The starting design was an antibody Fv directed at a bacterial RusA family crossover junction endodeoxyribonuclease. All structures and binding effects described here are predictions, and none of the binders was made or assayed.

Target sequence: MTSAVWDKRTFLRKILDKDDATVALVFEVPGDPKPYSPAKKGPFGWYDPRSPEKETARWYFRVQYSLPPIRKAVAVGFVFEMPIPKSWSKKKRKAAANGEMPHQTKPDIDNLIKLIADCMKGIVLRDDNQIAKLSPEPVKKYSEKPKTTIWVTEL

Starting design: VH: QVQLVQSGAEVKKPGASVKVSCKASGYDDPDGLLHWVRQAPGQGLEWMGETLLWTDKKTYNEKFKGKATMTRDTSTSTAYMELSSLRSEDTAVYYCTIRNLRDFRLNYWGQGTLVTVSS VL: DIVMTQTPLSLSVTPGQPASISCRSSQSLEDDDMGNMLEWYLQKPGQSPKLLIYKASNRASGVPDRFSGSGSGTGFTLKISRVEAEDVGVYYCFQLKFKPLTFGGGTKLEIK

Computed backbone of the complex, before any changes:
């Protein structure tokens, strides 16, 4: 079953089975994944147009992580589950939900990674420059229940 | 019209256990964070722990590890807190409360459950 | 654990007069993206606590505009511009930045 291979539990189990000495922290942020956006000039000075999305994600990290920020190098994995356009046919939406269609539109996966990495800074990580490796490989895919899943493993 | 309804008052002897329930009627938001808070008679409020409803991840105040166990039944929208090895100092009103992580105006409290531990 | 210190421990106020309650935290509650992670609650006699103020200065739904919160970092104030009889109860500050989450000791408001 293709969807079972990409299921969070199946994916995590494969990692743990191959390396019992390796422990990954797992975080989830519900809602549509959002990309990084640079600061913009507004009537009251510079502002971050992603401030509400960053606030929510940082709350989810803070609730899920109660220890001091990690100071060592880390490997970080990402799965971005993107919303399926409601304008698509029922057949096309079902194909997307089953993992039969790659996600190949905006937002760019690197901008999705950047926003979440910024949100981990000061909570899970001291600084996002500690991310030395993207592992497991980042994925951007369609889902009926949009969310972001993040794995963090100390190296 | 979200409503948190807790189980009724309990009287227990030292060494017993008790399980307090909190039914969250009308709450279907994925962004909920459920807390348990206690208040001993004539005293202030004390945070016991929380459950992130999206993942069911639980975080306990270290003071209550081994004393309190938080569980829930998603099919009935009911959270539980079990207190074990009750002592007289566990006498308190126990509250459940849900906050929304996306809309901080949304903050709901149960009516409280009095647990009395006396010999 | 973060200590939350409220002053005064109690207040007696003539109706229509202002009231002010202070809360100090042992560490800063400010975050660049999450604001000041401080709340104010009122527990009226025989009732559950009710949220008055979130993020130090924002009124919760249904809270009269005579209630206002201010402050940042380690020092916070709840003000009631004109106290009414229904404001009687115990006021608590609550910090959300550090685990375990902690309440202040409470401030009892009474009417003269």
């Amino acid at each position: 079953m293709t969807s079972a291979v990409w299921d969070k539990r199946t994916f995590l189990r494969k990692i743990l089975d191959k390396d019992d000495a390796t422990v990954a922290l797992v975080f989830e942020v519900p809602g549509d994944p959002k990309p990084y956006s640079p600061a913009k000039k507004g009537p009251f000075g510079w502002y971050d147009p992603r401030s509400p999305e960053k606030e929510t994600a940082r709350w989810y990290f803070r609730v899920q992580y109660s220890l001091p920020p990690i100071r060592k190098a880390v490997a970080v994995g990402f799965v971005f589950e993107m919303p399926i356009p409601k304008s698509w046919s029922k057949k096309k939406r079902k194909a997307a939900a089953n993992g039969e269609m790659p996600h190949q539109t905006k937002p760019d996966i690197d901008n999705l990674i950047k926003l979440i990495a910024d949100c981990m800074k000061g909570i899970v990580l001291r600084d996002d420059n500690q991310i030395a490796k993207l592992s497991p490989e980042p994925v951007k895919k369609y889902s009926e229940k949009p969310k972001t899943t993040i794995w963090v493993t100390e190296l | 019209q979200v409503q948190l309804v807790q189980s009724g008052a309990e009287v227990k002897k030292p060494g017993a256990s008790v399980k307090v329930s909190c039914k969250a009627s009308g709450y279907d938001d994925p962004d909920g964070l459920l807390h348990w808070v206690r208040q001993a008679p004539g005293q202030g409020l004390e945070w016991m722990g929380e459950t992130l409803l999206w993942t069911d991840k639980k975080t306990y105040n270290e003071k209550f590890k081994g004393k309190a166990t938080m569980t829930r039944d998603t099919s009935t929208s009911t959270a539980y807190m079990e207190l074990s090895s009750l002592r007289s100092e566990d006498t308190a009103v126990y509250y459940c409360t849900i906050r929304n992580l996306r809309d901080f105006r949304l903050n709901y409290w149960g009516q409280g459950t009095l647990v009395t531990v006396s010999s | 654990d973060i200590v939350m210190t409220q002053t005064p421990l109690s207040l007696s106020v003539t109706p229509g007069q202002p009231a002010s309650i202070s809360c100090r935290s042992s560490q800063s509650l400010e975050d660049d993206d999450m604001g000041n992670m401080l709340e104010w609650y009122l527990q009226k006699p025989g009732q559950s606590p009710k949220l008055l103020i979130y993020k130090a200065s924002n009124r919760a739904s249904g809270v009269p505009d005579r209630f206002s919160g201010s402050g940042s970092g380690t020092g916070f104030t709840l003000k009631i511009s004109r106290v009414e009889a229904e404001d009687v109860g115990v006021y608590y500050c609550f910090q959300l930045k550090f685990k375990p989450l902690t309440f202040g000791g409470g401030t009892k408001l009474e009417i003269k």

Residues are numbered sequentially along each chain, not by an antibody scheme, and those marked heavy or light belong to the binder.

The Fv sat across the target helix running from about Lys54 to Gln64. Heavy Leu33, Leu52, Leu101 and Phe104 covered a hydrophobic patch formed by target Trp59, Tyr60 and Val63, while heavy Trp54 reached the neighbouring strands at target Glu28, Pro30 and Lys147. The light chain helped surround target Trp59 and met the charged side of the helix, with CDR-L1 aspartates facing target Arg58 and Arg62 and light Lys55 facing target Glu55. This design was the first reference, meaning the best so far, against which each new design was compared.

## Design 1: heavy Asp31Thr

Heavy Asp31, in CDR-H1, hydrogen-bonded to target Tyr60. Replacing it with threonine gave a design expected to be a weaker binder. Threonine lay against target Pro30 and Tyr60 without making the bond, and the CDR-H2 contacts rearranged. Its hydroxyl was probably a poor substitute for a carboxylate as the tyrosine's partner. Aspartate stayed.

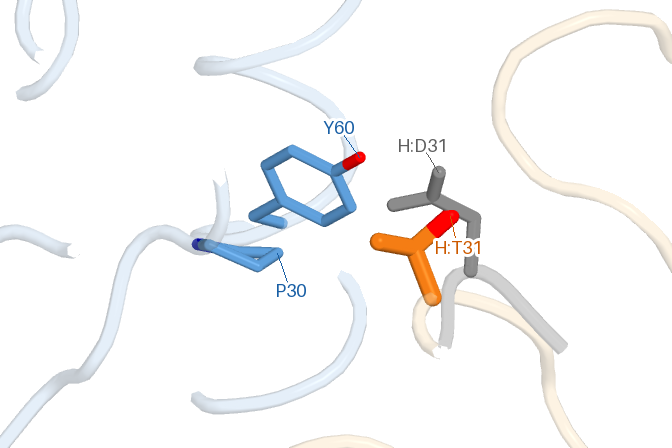
Heavy Asp31Thr beside target Pro30 and Tyr60, with the old side chain in gray, the new one in orange and target residues in blue. Dashes in these pictures mark polar contacts in a single prediction; the description keeps to bonds found in a majority of the models.

## Design 2: heavy Leu33Trp

Tryptophan replaced heavy Leu33, a CDR-H1 residue resting on target Val63. A much weaker binder was predicted, and the replacement was dropped. The model could not settle on a reliable pose, so the new contacts are unknown. The indole may have been too bulky for a space that suited leucine.

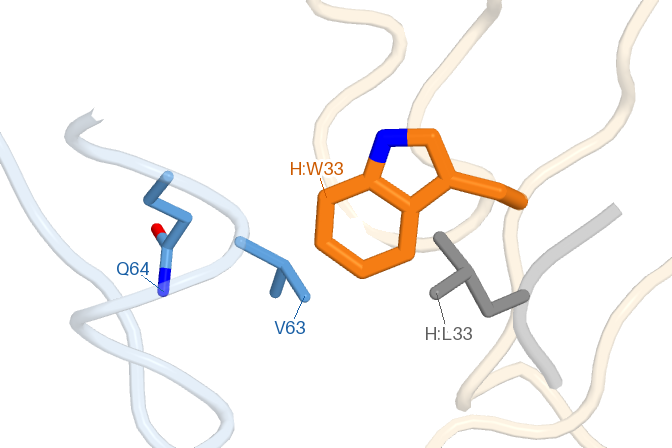
Heavy Leu33Trp with target Val63 and Gln64.

## Design 3: light Met34Leu

Light Met34, in CDR-L1, touched target Arg58, Trp59 and Arg62. With leucine there, the Fv was expected to be a stronger binder. Leucine kept the contacts with target Arg58 and Trp59 and exchanged Arg62 for Glu55. A branched, less flexible hydrophobe plausibly fitted against the indole and the aliphatic stems of its charged neighbours at a lower cost in conformational freedom. This design became the reference.

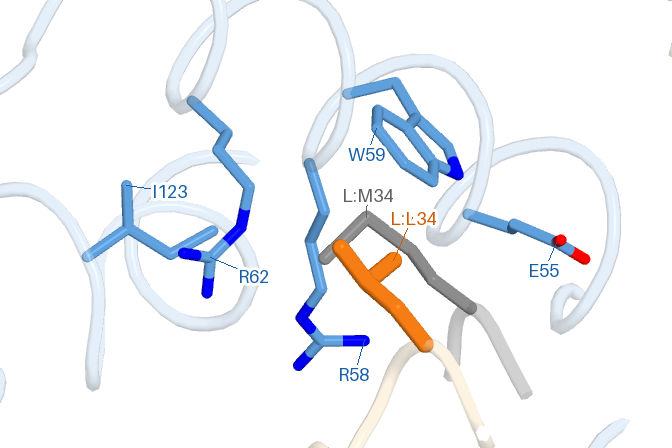
Light Met34Leu among target Glu55, Arg58, Trp59 and Arg62.

## Design 4: heavy Leu101Ile

In the reference, heavy Leu101 of CDR-H3 lay against target Tyr60 and Val63. Its isomer isoleucine was predicted to make a weaker binder. The new side chain reached only Tyr60, the pose shifted, and heavy Leu52 came away from target Tyr60 and Val63, although heavy Trp54 gained some packing. Branching closer to the backbone seems to have upset the fit of the hydrophobic cluster. Leucine was retained.

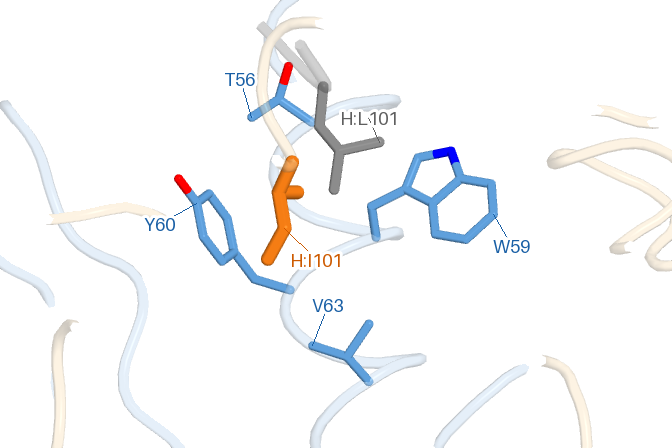
Heavy Leu101Ile with target Thr56, Trp59, Tyr60 and Val63.

## Design 5: heavy Trp54Phe

Heavy Trp54, in CDR-H2, hydrogen-bonded to target Glu28 and leaned on target Pro30 and Lys147. The phenylalanine design was expected to be a stronger binder. The smaller ring gave up the hydrogen bond but packed against all three residues, and heavy Lys57 gained a bond to the backbone of target Gln64. Aromatic fit on these strands apparently mattered more than the indole's hydrogen bond. The replacement joined light Met34Leu in the reference.

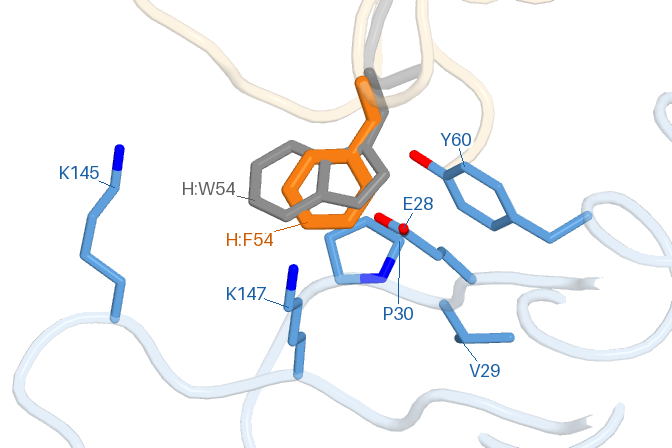
Heavy Trp54Phe near target Glu28, Pro30, Tyr60 and Lys147.

## Design 6: heavy Asp31Trp

Heavy Asp31, which now both touched and hydrogen-bonded to target Tyr60, was changed to tryptophan. The prediction was for a much weaker binder. The indole spread over target Pro30, Thr56 and Tyr60, but the bond to Tyr60 disappeared, as did the one from heavy Arg102 to the backbone of target Pro30. Added surface probably could not repay the disruption of these polar contacts. The reference stood.

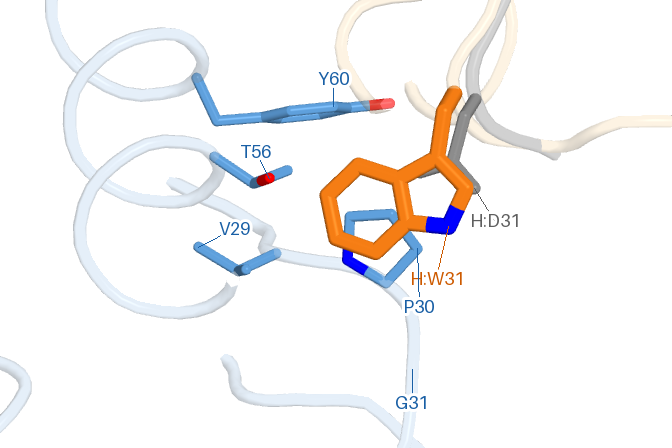
Heavy Asp31Trp with target Pro30, Thr56 and Tyr60.

## Design 7: light Asp33Ile

Light Asp33, in CDR-L1, lay along target Arg58 and formed a salt bridge with it. Isoleucine in its place was expected to give a stronger binder. It contacted target Lys54, Glu55, Arg58 and Cys119, while light Asp31 regained a salt bridge to Arg58. Heavy Leu101 added a backbone hydrogen bond to target Thr56, and heavy Phe104 reached target Glu55.

The likely lesson is that a charged surface can offer hydrophobic packing along its side-chain stems, especially when a neighbouring binder residue can pair with the charge. This design was carried forward as the reference.

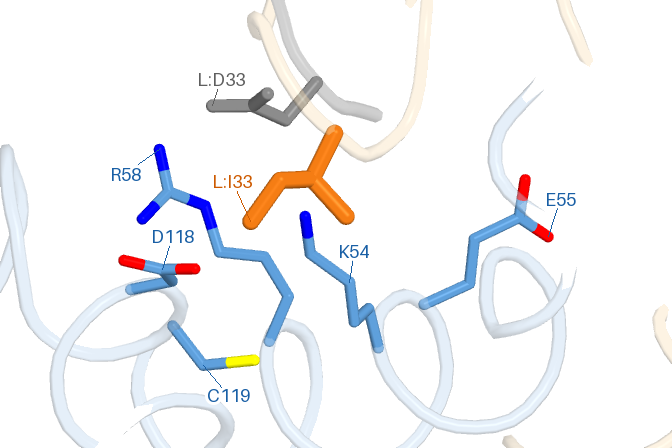
Light Asp33Ile among target Lys54, Glu55, Arg58, Asp118 and Cys119.

## Design 8: heavy Pro30Asp

Aspartate replaced heavy Pro30 of CDR-H1, whose backbone hydrogen-bonded to target Tyr60. Predicted binding was essentially unchanged. Aspartate made the same main-chain bond, which presumably depended little on the side chain. The reference kept proline.

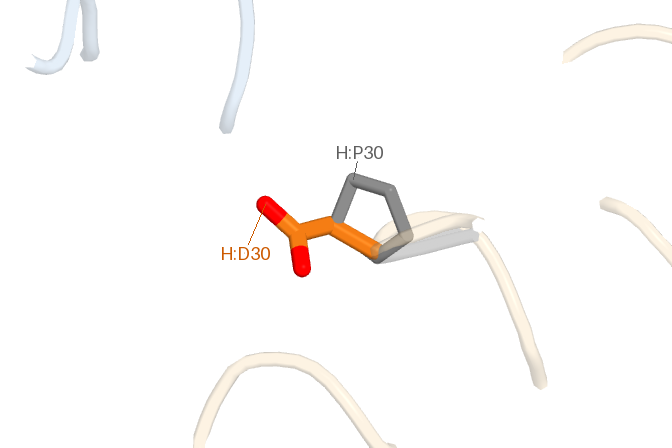
Heavy Pro30Asp, with no target residue close enough to be drawn.

## Design 9: heavy Lys57Arg

Heavy Lys57, in CDR-H2, rested against target Gln64. The arginine version was expected to bind about as well. It preserved that contact and added hydrogen bonds to the backbone of target Val26 and Gln64. Why these brought no predicted benefit is unclear, though desolvating and ordering a long side chain may have offset them. The replacement was not adopted.

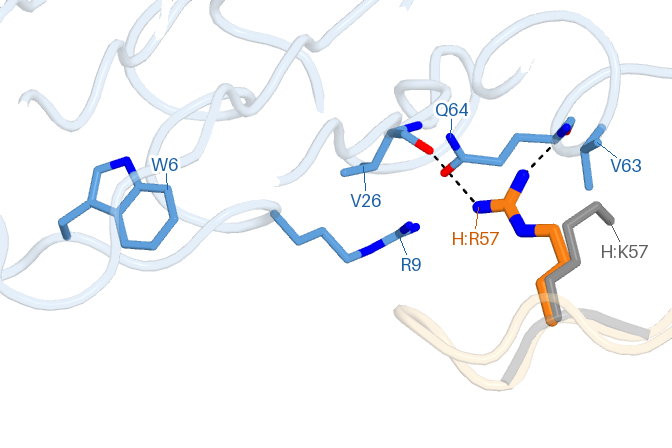
Heavy Lys57Arg near target Val26, Val63 and Gln64.

## Design 10: heavy Asp31Thr

Threonine was tried again at heavy Asp31, this time in the updated reference, where the aspartate packed against target Tyr60 and hydrogen-bonded to it. The result was expected to be a much weaker binder. Threonine bonded to Tyr60 only through its backbone, and heavy Arg102 lost its hold on target Pro30 and Thr56. Together with design 6, this suggested that the aspartate helped position the arginine in these later designs, which could explain the larger penalty than in design 1. Aspartate again stayed.

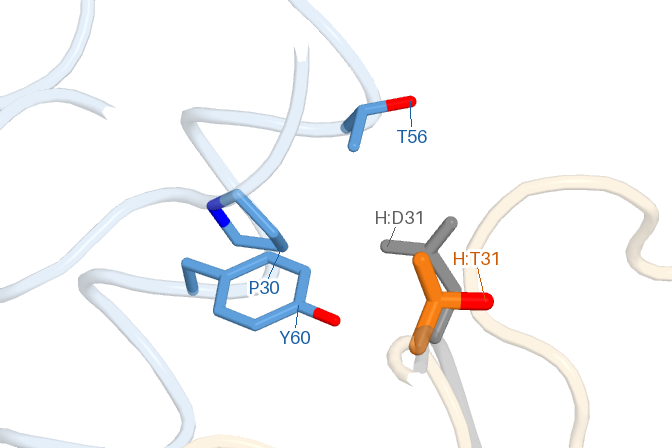
Heavy Asp31Thr with target Pro30, Thr56 and Tyr60.

## Design 11: light Lys99Ala

Light Lys99, in CDR-L3, only grazed target Arg62, Val63 and Ser66. Trimming it to alanine yielded a predicted weaker binder. Alanine made no lasting contact, and target Arg62 switched partners from light Asp31 and the light Lys97 backbone to heavy Glu50 and the light Leu96 backbone. The lysine may therefore have acted indirectly, supporting a better arrangement around Arg62. It was kept.

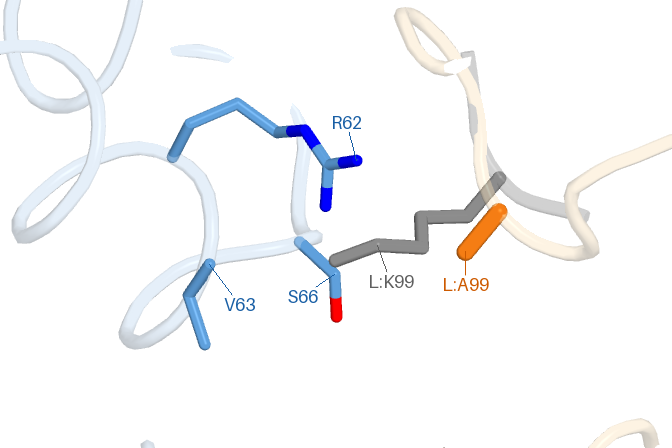
Light Lys99Ala beside target Arg62, Val63 and Ser66.

## Design 12: heavy Thr55Asn

Heavy Thr55, a CDR-H2 residue touching target Glu28, became asparagine. Neither a stronger nor a weaker binder was expected. Asparagine hydrogen-bonded to Glu28, and among other adjustments heavy Phe54 traded target Lys147 for Tyr60. Gains and losses seemingly balanced, and threonine remained in the reference.

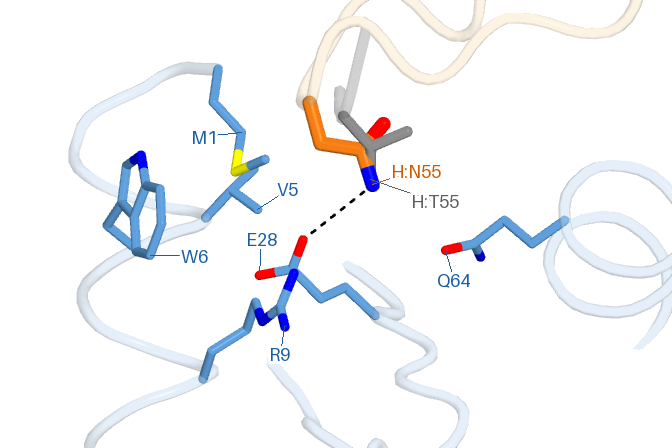
Heavy Thr55Asn with target Trp6, Arg9, Glu28 and Gln64.

## Design 13: heavy Arg102Tyr

Heavy Arg102, in CDR-H3, hydrogen-bonded to the backbone of target Pro30 and lay against target Thr56. With tyrosine, the design was expected to be a weaker binder. The ring still touched Thr56, but the backbone bond was gone, and heavy Asp31 also lost its bond to target Tyr60. This mirrored designs 6 and 10, supporting the inference that heavy Asp31 and Arg102 worked as a pair. Tyrosine was set aside.

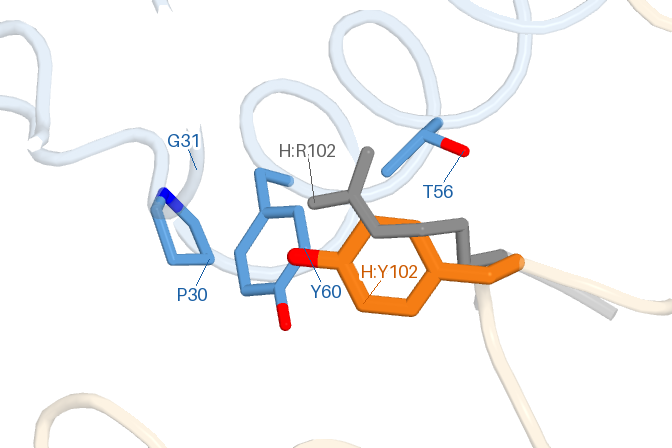
Heavy Arg102Tyr near target Pro30, Gly31, Thr56 and Tyr60.

## Design 14: heavy Lys58Pro

Heavy Lys58, in CDR-H2, had no persistent contact with the target. Proline left the expected binding about where it was. It too stayed off the target, while heavy Lys57 lost its packing against target Gln64 and light Lys99 gained a bond to the backbone of target Val63. The stiffer backbone appeared to be tolerated, but the replacement was not carried forward.

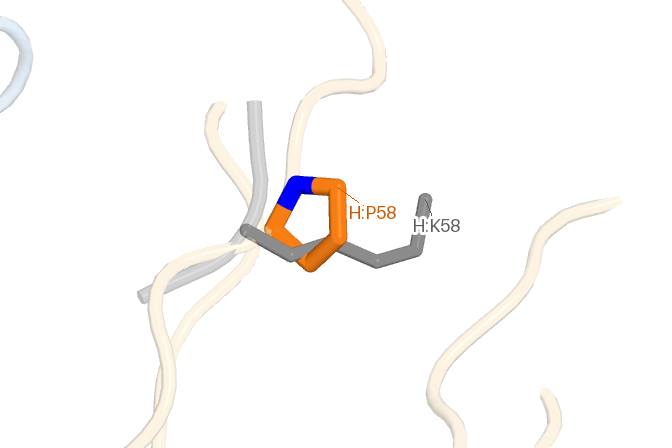
Heavy Lys58Pro, with no target residue within drawing distance.

## Design 15: heavy Lys58Asn

The same non-contacting heavy Lys58 was changed to asparagine. An equally good binder was predicted. Asparagine did not engage the target, and contacts elsewhere held, suggesting that neither the length nor the charge of the lysine mattered much. The reference was unchanged.

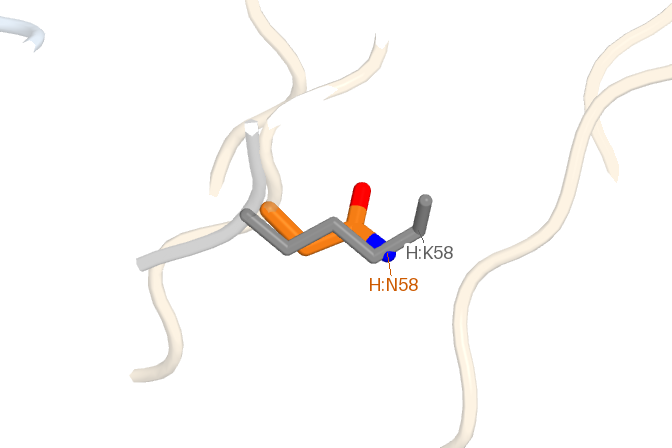
Heavy Lys58Asn, with no target residue near enough to show.

## Design 16: heavy Leu33Glu

Glutamate replaced heavy Leu33 at its contact with target Val63. This design was expected to be a much weaker binder. Glutamate still touched Val63, but heavy Leu101 lost its backbone bond to target Thr56 and heavy Phe104 left target Glu55. Placing a carboxylate against a hydrophobic side chain probably carried a steep desolvation cost. Taken with design 2, the position seemed to need both moderate size and nonpolar character, and leucine was retained.

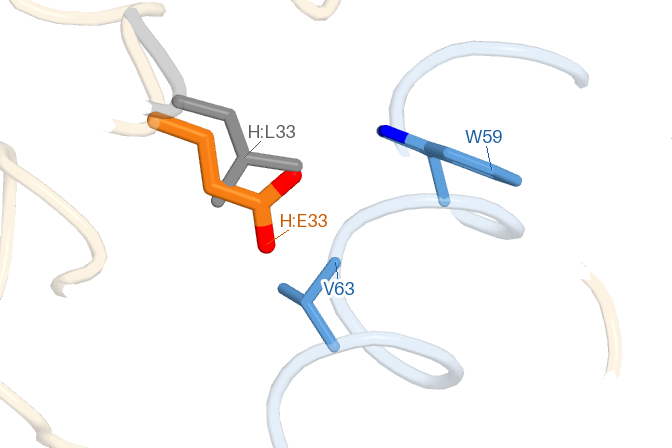
Heavy Leu33Glu beside target Trp59 and Val63.

## Design 17: light Lys55Arg

Light Lys55, in CDR-L2, formed a salt bridge with target Glu55. Exchanging it for arginine made no appreciable difference to predicted binding. Arginine formed the same bridge, so either cation apparently served. Lysine stayed.

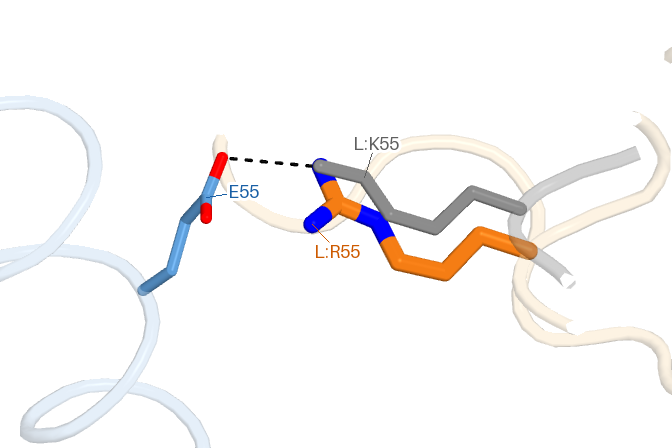
Light Lys55Arg with target Glu55.

## The final design and the target's preferences

The best design overall was design 7, carrying light Met34Leu + heavy Trp54Phe + light Asp33Ile. It was expected to be a much stronger binder than the starting Fv, and its interface was modelled with confidence.

Final design: VH: QVQLVQSGAEVKKPGASVKVSCKASGYDDPDGLLHWVRQAPGQGLEWMGETLLFTDKKTYNEKFKGKATMTRDTSTSTAYMELSSLRSEDTAVYYCTIRNLRDFRLNYWGQGTLVTVSS VL: DIVMTQTPLSLSVTPGQPASISCRSSQSLEDDILGNMLEWYLQKPGQSPKLLIYKASNRASGVPDRFSGSGSGTGFTLKISRVEAEDVGVYYCFQLKFKPLTFGGGTKLEIK

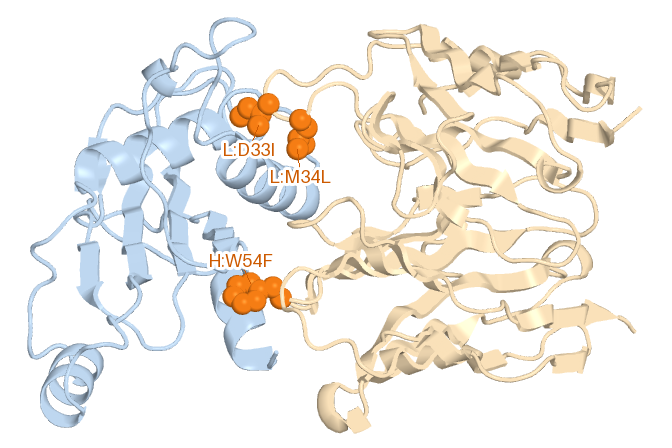
The whole final complex, with the target in pale blue, the binder in pale orange and the side chains that differ from the start as orange spheres.

The predictions favored a closely fitted hydrophobic core over target Trp59, Tyr60 and Val63, supplied by heavy Leu33, Leu52, Leu101 and Phe104 with light Leu34, Met37 and Leu96. Shape mattered, since leucine was preferred to methionine at light 34 and to isoleucine at heavy 101. On either side of this core they favored compact nonpolar groups: phenylalanine at heavy 54 on the target strands, and isoleucine at light 33 against the helix and target Cys119.

The favored polar anchors were heavy Asp31 and Arg102, bonding to target Tyr60 and the backbone of target Pro30 and best kept together. Light Asp31 and Asp32, which were never varied, supplied negative charge to the target Arg58 and Arg62 patch, and either lysine or arginine at light 55 matched target Glu55. Light Lys99 was worth keeping despite its slight contact, whereas heavy 30, 55, 57 and 58 accepted the replacements tried without benefit.

The predictions argued against a bulky ring or an acid at heavy 33, isoleucine's early branch at heavy 101, truncation of light 99, and trading the side-chain hydrogen bonds of heavy Asp31 or Arg102 for packing alone.